The starting design was an antibody Fv modelled against a DUF4902 domain-containing protein from Sphingomonadaceae, with its heavy chain making most of the contacts. All structures and binding effects described here were computed, and none is an experimental result.

Target (possibly one domain of the protein): MRSHLEFRSGALRDPPATALRGELLARQLMIGLPAQGYRIKNVVAEDWGWCVAVDNPGFALWIGCGALVGHDDGHLCFIHPSKPRLWTWMGRVDARETVDRLASALESCIRRSGVAHHLRWWSEEEVKAGRR

Starting design: VH: QVQLTESGPGLVAPSQSLSITCTVSGFDLIYYAVHWVRQPPGKGLEWLVVIYMLNLKAYNSALKSRLSISKDNSKSQVFLKMNSLQTDDTAMYYCARLGLHVYWGQGTTLTVSS VL: DIELTQSPATLSVTPGDSVSLSCRASQSIYSHLHWYQQKSHESPRLLIKYASQLVSGIPSRFSGSGSGTDFTLSINSVETEDFGMYFCQQDKSDPWTFGGGTKLEIK

In silico complex, binder last:
């Protein structure tokens, strides 16, 4: 299941004075995700950047927008949930199809926002095991 | 609630290696970086190393040759190793989540002495 | 590496005095400067983030100012609980760095 996306883009580079990186990327998602039928629930600051929450029946669904360390034009997105199945008030639910559709929508927003390169998806298993 | 807890050896002889474990709860290491910071007795804070959510790492330039960091995301643990200990490596060692919200562990004391 | 120089090293004051602590960066860090307080035998506590943003729960007598290379932490009417160490820290670039600290002590 796609969990984390790293990529490079000069078009999405935040100005050097930006306090919390990932703002331009989050703004791009605020335009691109509604165009694909998602409703933005809220956008809030987090340690790593900006959290873009979308409406979703049954469980919380959001995209984190941050910086890829070591690169001024480096970007990191990640999707919650990262696990294929969740416990909810209605019992255990399967998140795989919902997350996969959001991951495809996210990648589409990034490719349309400017020149993006070095796109790499990480599964939860790859993130847990670390970069090879 | 976010917590970080350090666990280390307390006393180590010179030239040996330090290994300290940071155990975290209330957040997932796939979404947050963890930092190590030390403080020699009566002295200031010295940033040591960070491990980012995709295992990218950055090191204090003066200590890079002696430091390593790793994590086990499924156990919620971060591991610090420092080789070739000297008496001036005696300090309080903290793990921390440093960002918009800041969380420090309570620290663990390392004494390097014969 | 970005070097942070704090001054003065020690500041002796009477409760009720107002004080200013300086932090100077070796190159521009824009507003990526944070202020911590540390009392004896405690972990550091964040007071000010991004040069001037007061952290929730921190008393309003604390304030921060500056950008670029010169930064100031101000305490209006020091209280007895404010004595301790103060550190500035930058996160503009890796490696992250702390200033050497200012000790605020009772006269």
């Amino acid at each position: 299941m796609r969990s984390h996306l790293e990529f490079r883009s000069g078009a999405l580079r935040d100005p050097p004075a930006t306090a919390l990186r990932g703002e331009l990327l989050a703004r791009q998602l605020m335009i691109g995700l509604p165009a694909q039928g998602y409703r933005i629930k809220n956008v809030v600051a987090e340690d790593w950047g900006w959290c873009v929450a979308v409406d979703n029946p049954g469980f919380a669904l959001w995209i984190g927008c941050g910086a890829l360390v070591g690169h001024d034009d480096g970007h990191l997105c990640f999707i919650h949930p990262s696990k294929p199945r969740l416990w909810t008030w209605m019992g255990r639910v399967d998140a795989r199809e919902t997350v996969d559709r959001l991951a495809s929508a996210l990648e589409s927003c990034i490719r349309r926002s400017g020149v993006a390169h070095h796109l790499r998806w990480w599964s939860e298993e790859e993130v847990k095991a670390g970069r090879r | 609630q976010v917590q970080l807890t350090e666990s280390g050896p307390g006393l180590v002889a010179p030239s040996q290696s330090l290994s300290i474990t940071c155990t975290v709860s209330g957040f997932d290491l796939i979404y947050y970086a963890v930092h190590w910071v030390r403080q020699p007795p009566g002295k200031g804070l010295e940033w040591l190393v960070v491990i980012y959510m995709l295992n990218l790492k950055a090191y204090n330039s003066a200590l890079k040759s002696r430091l390593s960091i790793s994590k086990d995301n499924s156990k919620s643990q971060v591991f610090l190793k420092m080789n070739s200990l000297q008496t001036d490596d005696t300090a309080m060692y903290y793990c921390a989540r440093l960002g918009l919200h800041v969380y420090w562990g309570q620290g663990t004391t390392l004494t390097v002495s014969s | 590496d970005i070097e942070l120089t704090q001054s003065p090293a020690t500041l002796s004051v009477t409760p009720g005095d107002s004080v200013s602590l300086s932090c100077r960066a070796s190159q521009s860090i824009y507003s990526h400067l944070h202020w911590y307080q540390q009392k004896s035998h405690e972990s550091p506590r964040l007071l000010i983030k991004y040069a001037s943003q007061l952290v929730s729960g921190i008393p309003s007598r604390f304030s921060g100012s500056g950008s670029g290379t010169d930064f100031t932490l101000s305490i209006n009417s020091v209280e007895t609980e404010d004595f301790g160490m103060y550190f500035c820290q930058q996160d503009k670039s890796d490696p992250w760095t702390f200033g050497g600290g200012t000790k605020l002590e009772i006269k």

Binder residues carry H: or L: for the heavy or light chain, numbered sequentially along each, and target residues have no prefix. CDR-H3 and H:Y32 gathered around the target's acidic E46–W48 loop. H:Y31, H:M53 and H:L54 covered a largely hydrophobic strand surface including W62, L76, F78 and W122, while the light chain lay along the P16–A19 loop.

## Mutant 1

Two changes came together: R to Q at position H:97 and Y to L at position L:30. The CDR-H3 arginine had formed a salt bridge with D47, and the CDR-L1 tyrosine had rested on P16 and A17. The pair was predicted to be very harmful, so the starting design remained the current lead. No reliable pose emerged. Losing the charge pair was a plausible cause, but the tyrosine's share could not be separated.

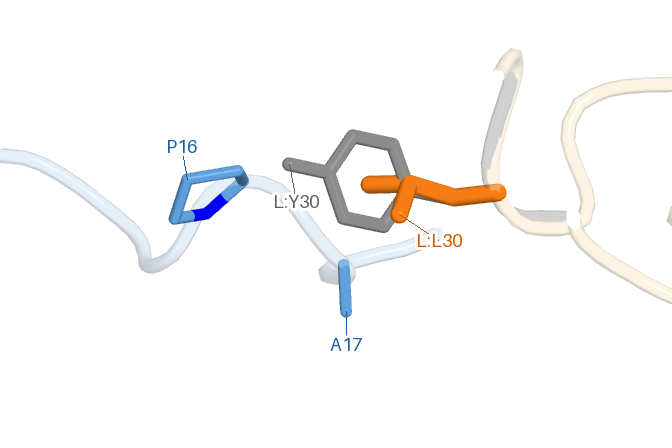
Y to L at L:30 near P16 and A17, overlaid on the earlier pose, with the old side chain gray, the new one orange and target residues blue. Only one of the repeated predictions is pictured each time, with dashes for its possible hydrogen bonds; a bond that most other predictions lack is treated as absent in the text.

## Mutant 2

In CDR-H2, N to F at position H:55 replaced a residue that touched only G130. This was predicted to be helpful, and the mutant became the current lead. The ring lay across K128, A129 and G130, at the end of a helix. That broader contact may have contributed, although simply removing the polar asparagine could also explain the gain.

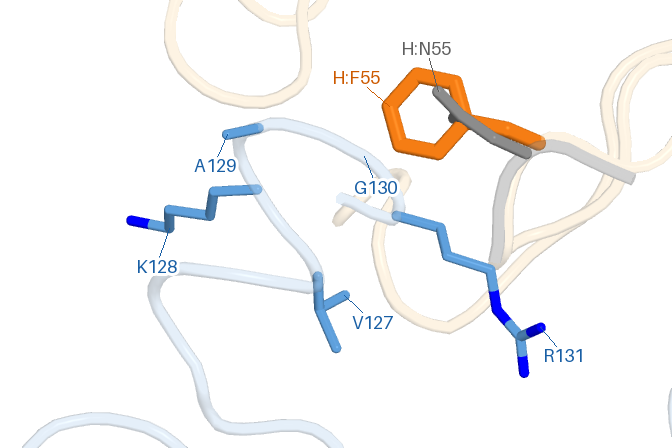
N to F at H:55, beside target residues V127 through R131.

## Mutant 3

Next came Y to R at position H:32, in CDR-H1, where tyrosine hydrogen-bonded to E46 and leaned on D47 and W48. The prediction was strongly harmful, and the change was dropped. The binder could not be placed with confidence. Positive charge looks attractive beside two acidic residues, but it apparently could not replace a flat ring with a well-placed hydroxyl.

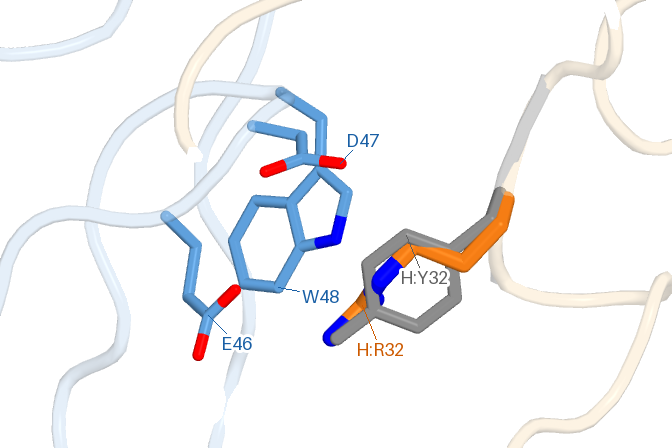
Y to R at H:32, overlaid on the earlier pose beside E46, D47 and W48.

## Mutant 4

M to L at position H:53 altered a CDR-H2 residue nestled against W48, L76 and F78. Though conservative, it was predicted to be very harmful and was not kept. Leucine reached only L76. Nearby, H:I30 gained contact with E124 but lost its backbone hydrogen bond to H4, and H:Y31 lost both its H4 contact and its backbone hydrogen bond to W48. The shorter, branched side chain probably fitted poorly where flexible methionine had reached, disturbing CDR-H1 too.

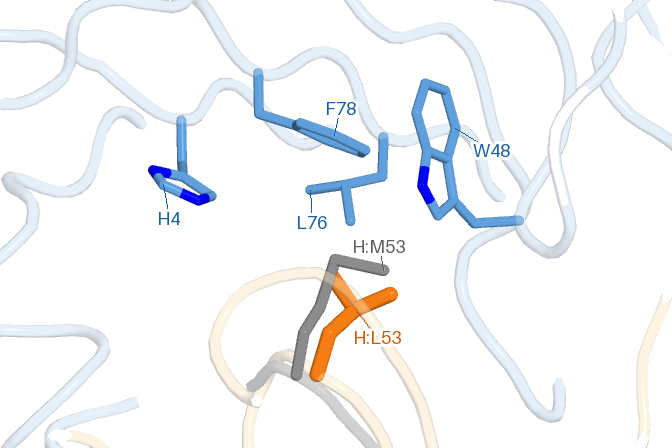
M to L at H:53, with target H4, W48, L76 and F78.

## Mutant 5

Y to G at position H:32 removed the side chain that met E46, D47 and W48. It came out as severely harmful in the prediction, leaving the current lead in place. There was no trustworthy pose to inspect, but glycine presumably gave up both the packing and the hydrogen bond, and may have loosened the loop.

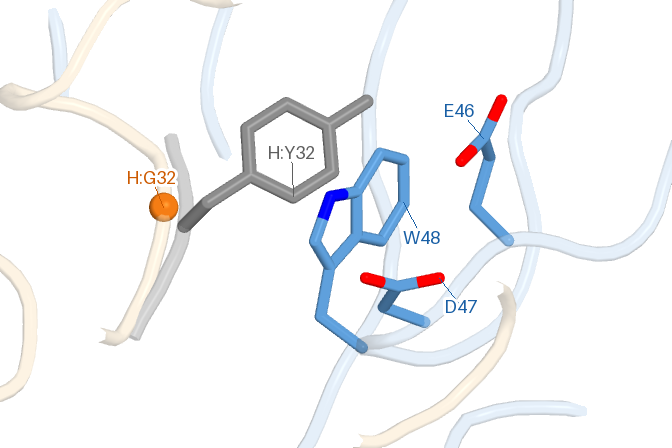
Y to G at H:32, superimposed on the earlier pose with E46, D47 and W48.

## Mutant 6

F to G at position H:55 took away the ring lying over K128, A129 and G130. This was predicted to be harmless, about level with the current lead, which kept its phenylalanine. Glycine made no consistent contact with the target. The ring's packing therefore seemed dispensable, and the earlier gain may have owed more to losing asparagine.

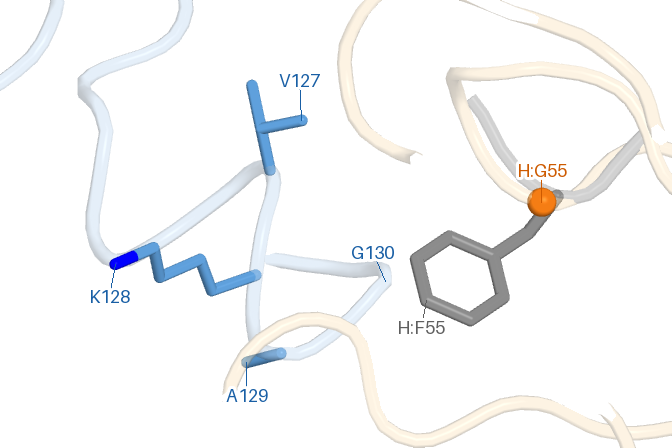
F to G at H:55, beside target residues V127 through G130.

## Mutant 7

This mutant combined R to L at position H:97 with Y to F at position L:30, replacing the salt-bridge partner of D47 and the tyrosine on P16 and A17. Together they were predicted to be highly harmful and were discarded. The modelled placement was uncertain. Since phenylalanine preserved the light-chain ring, suspicion fell on the missing arginine, though that change was never tested alone.

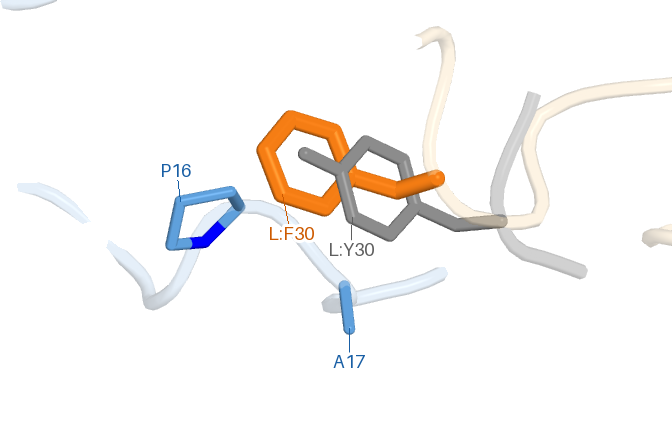
Y to F at L:30, with target P16 and A17.

## Mutant 8

In CDR-L3, K to Y at position L:92 replaced a lysine hydrogen-bonded to the P16 backbone. The predicted effect was harmless but no real improvement, so lysine stayed. Tyrosine only grazed P16, while L:H32 picked up a hydrogen bond to that backbone, perhaps compensating. H:Y31 also lost its H4 contact and its hydrogen bond to the I79 backbone, without evident net cost.

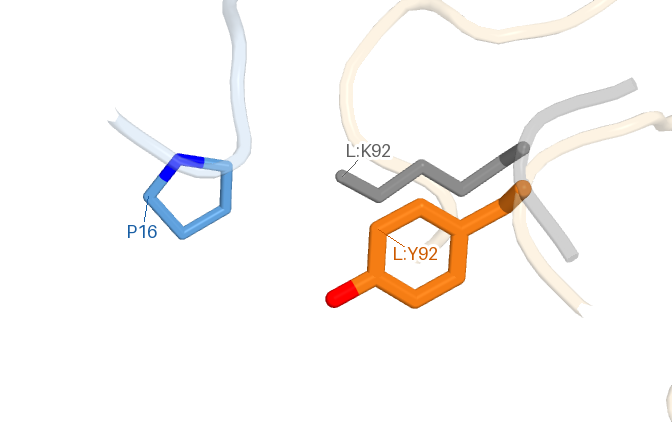
K to Y at L:92, next to target P16.

## Mutant 9

Y to L at position H:32 put an aliphatic side chain where tyrosine had bonded to E46 and pressed against D47 and W48. Predicted to be very harmful, it was set aside. No dependable pose was found. With arginine, glycine and leucine all faring badly, the site seemed to need tyrosine's ring, its hydroxyl or both.

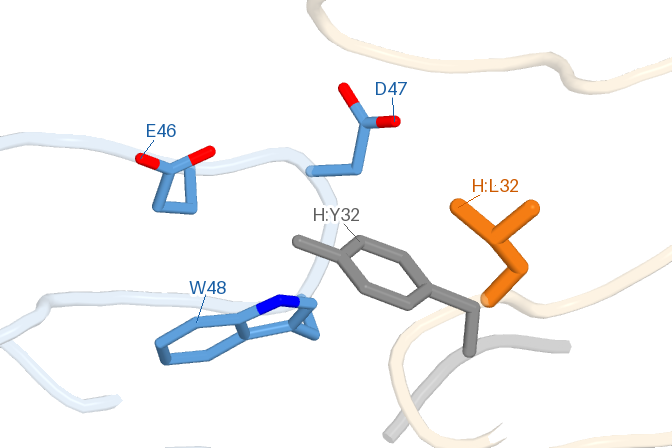
Y to L at H:32, with target E46, D47 and W48.

## Mutant 10

H to R at position L:32 changed a CDR-L1 histidine that hydrogen-bonded to the T18 backbone and sat against A19. The model predicted a strongly harmful effect, and histidine was retained. Arginine bonded to the A19 backbone instead. L:K92 lost its bond to P16, and H:Y31 lost its H4 contact and backbone bond to W48. The longer side chain may have shifted how both chains sat.

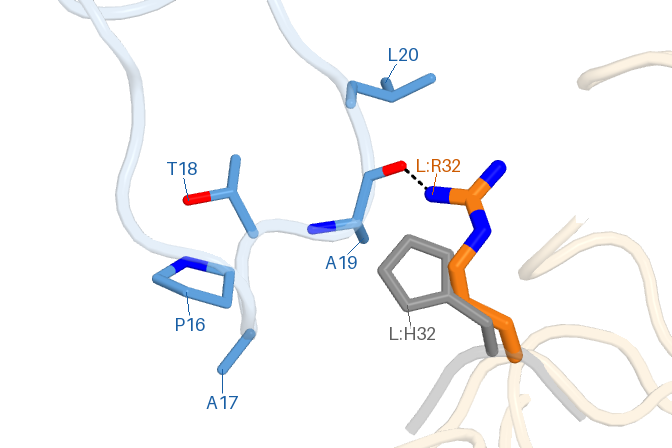
H to R at L:32, along target residues P16 through L20.

## Mutant 11

CDR-H3 received G to D at position H:99 and L to T at position H:100. Glycine had just brushed D47, while leucine contacted A45 and E46 and bonded to D47 through its backbone. The combination was predicted to be very harmful and went no further. It gave no convincing pose. Aspartate might have been repelled by the acidic loop, and threonine offered less hydrophobic surface, but neither effect was isolated.

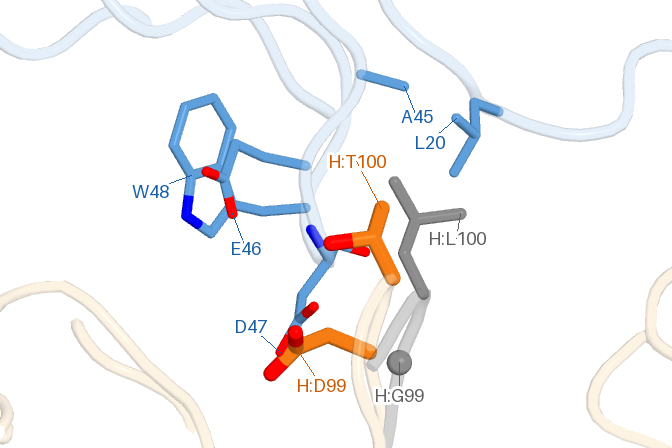
G to D at H:99 and L to T at H:100, overlaid on the earlier pose near L20 and A45 through W48.

## Mutant 12

G to R at position H:99 placed a long side chain where glycine had scarcely met D47. The change was predicted to be helpful and joined the current lead. Arginine packed against D47, although H:L100 lost its backbone hydrogen bond to that residue. Added contact and positive charge near an acidic loop were likely reasons, but no new salt bridge appeared.

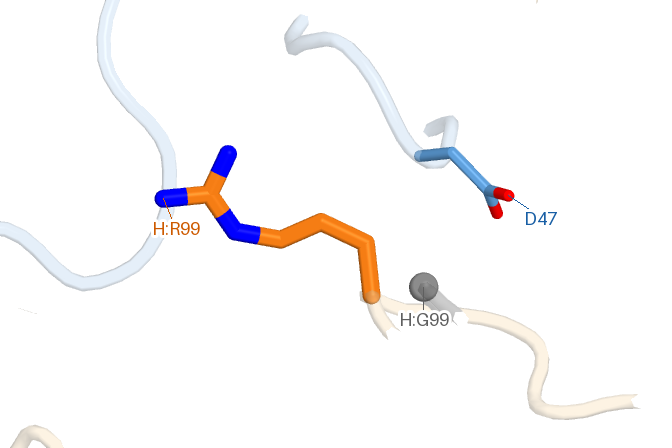
G to R at H:99, beside target D47.

## Mutant 13

R to N at position H:99 was paired with L to M at position H:100. Arginine had rested on D47, and leucine on L20, A45 and E46. This was predicted to be harmful, so the current lead stood. Asparagine still touched D47, and methionine kept leucine's partners while adding D47. The contacts thus did not explain the decline, though lost positive charge was one possibility.

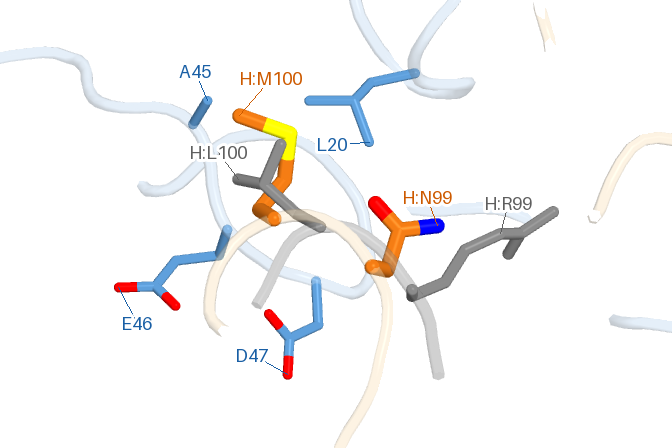
R to N at H:99 and L to M at H:100, with target L20, A45, E46 and D47.

## Mutant 14

CDR-H2 received L to I at position H:56 and A to K at position H:58. Leucine had lain against V69, while alanine had no lasting target contact. The pair was predicted to be helpful, and both entered the current lead. Isoleucine stayed on V69, lysine skimmed it, and H:Y32 gained packing against E46. A subtle adjustment of fit was possible, but neither change could take the credit alone.

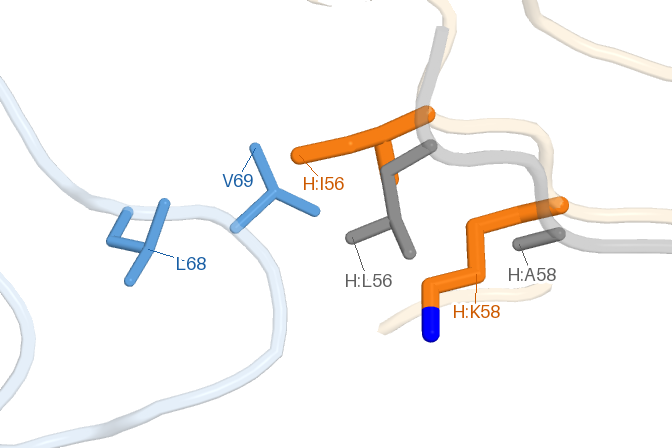
L to I at H:56 and A to K at H:58, near target L68 and V69.

## The final design and its lessons

The best design overall was mutant 14, carrying H:F55, H:I56, H:K58 and H:R99 with an unchanged light chain. Relative to the start, these changes were together predicted to be very helpful, and the interface was modelled with confidence.

Final design: VH: QVQLTESGPGLVAPSQSLSITCTVSGFDLIYYAVHWVRQPPGKGLEWLVVIYMLFIKKYNSALKSRLSISKDNSKSQVFLKMNSLQTDDTAMYYCARLRLHVYWGQGTTLTVSS VL: DIELTQSPATLSVTPGDSVSLSCRASQSIYSHLHWYQQKSHESPRLLIKYASQLVSGIPSRFSGSGSGTDFTLSINSVETEDFGMYFCQQDKSDPWTFGGGTKLEIK

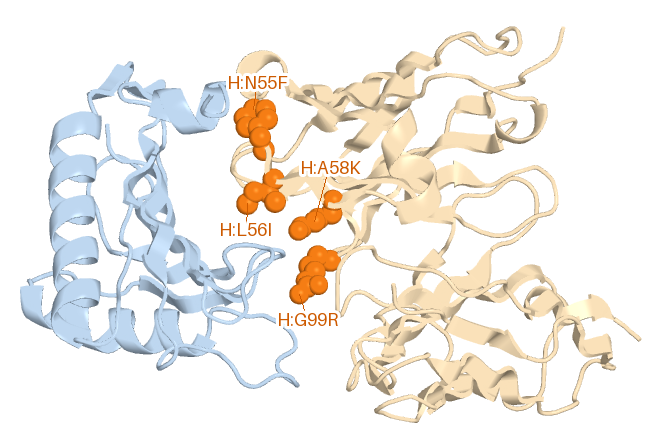
The whole final complex, with the target pale blue, the binder pale orange and side chains that differ from the start as orange spheres.

At the E46–W48 loop, the predictions favored tyrosine at H:32 and arginine at H:99. They also supported keeping the H:R97 salt bridge and hydrophobic H:L100, although both were changed only in pairs. On the strand surface they favored flexible methionine at H:53, alongside the untested H:Y31 and H:L54, and at the P16–A19 loop they favored compact histidine at L:32. Near V69, H:I56 and H:K58 were preferred as a pair, while H:55 and L:92 allowed some variety.

The predictions argued against replacing H:Y32, putting branched leucine at H:53 or lengthening L:32 to arginine. Less directly, they warned against removing positive charge or adding negative charge near D47.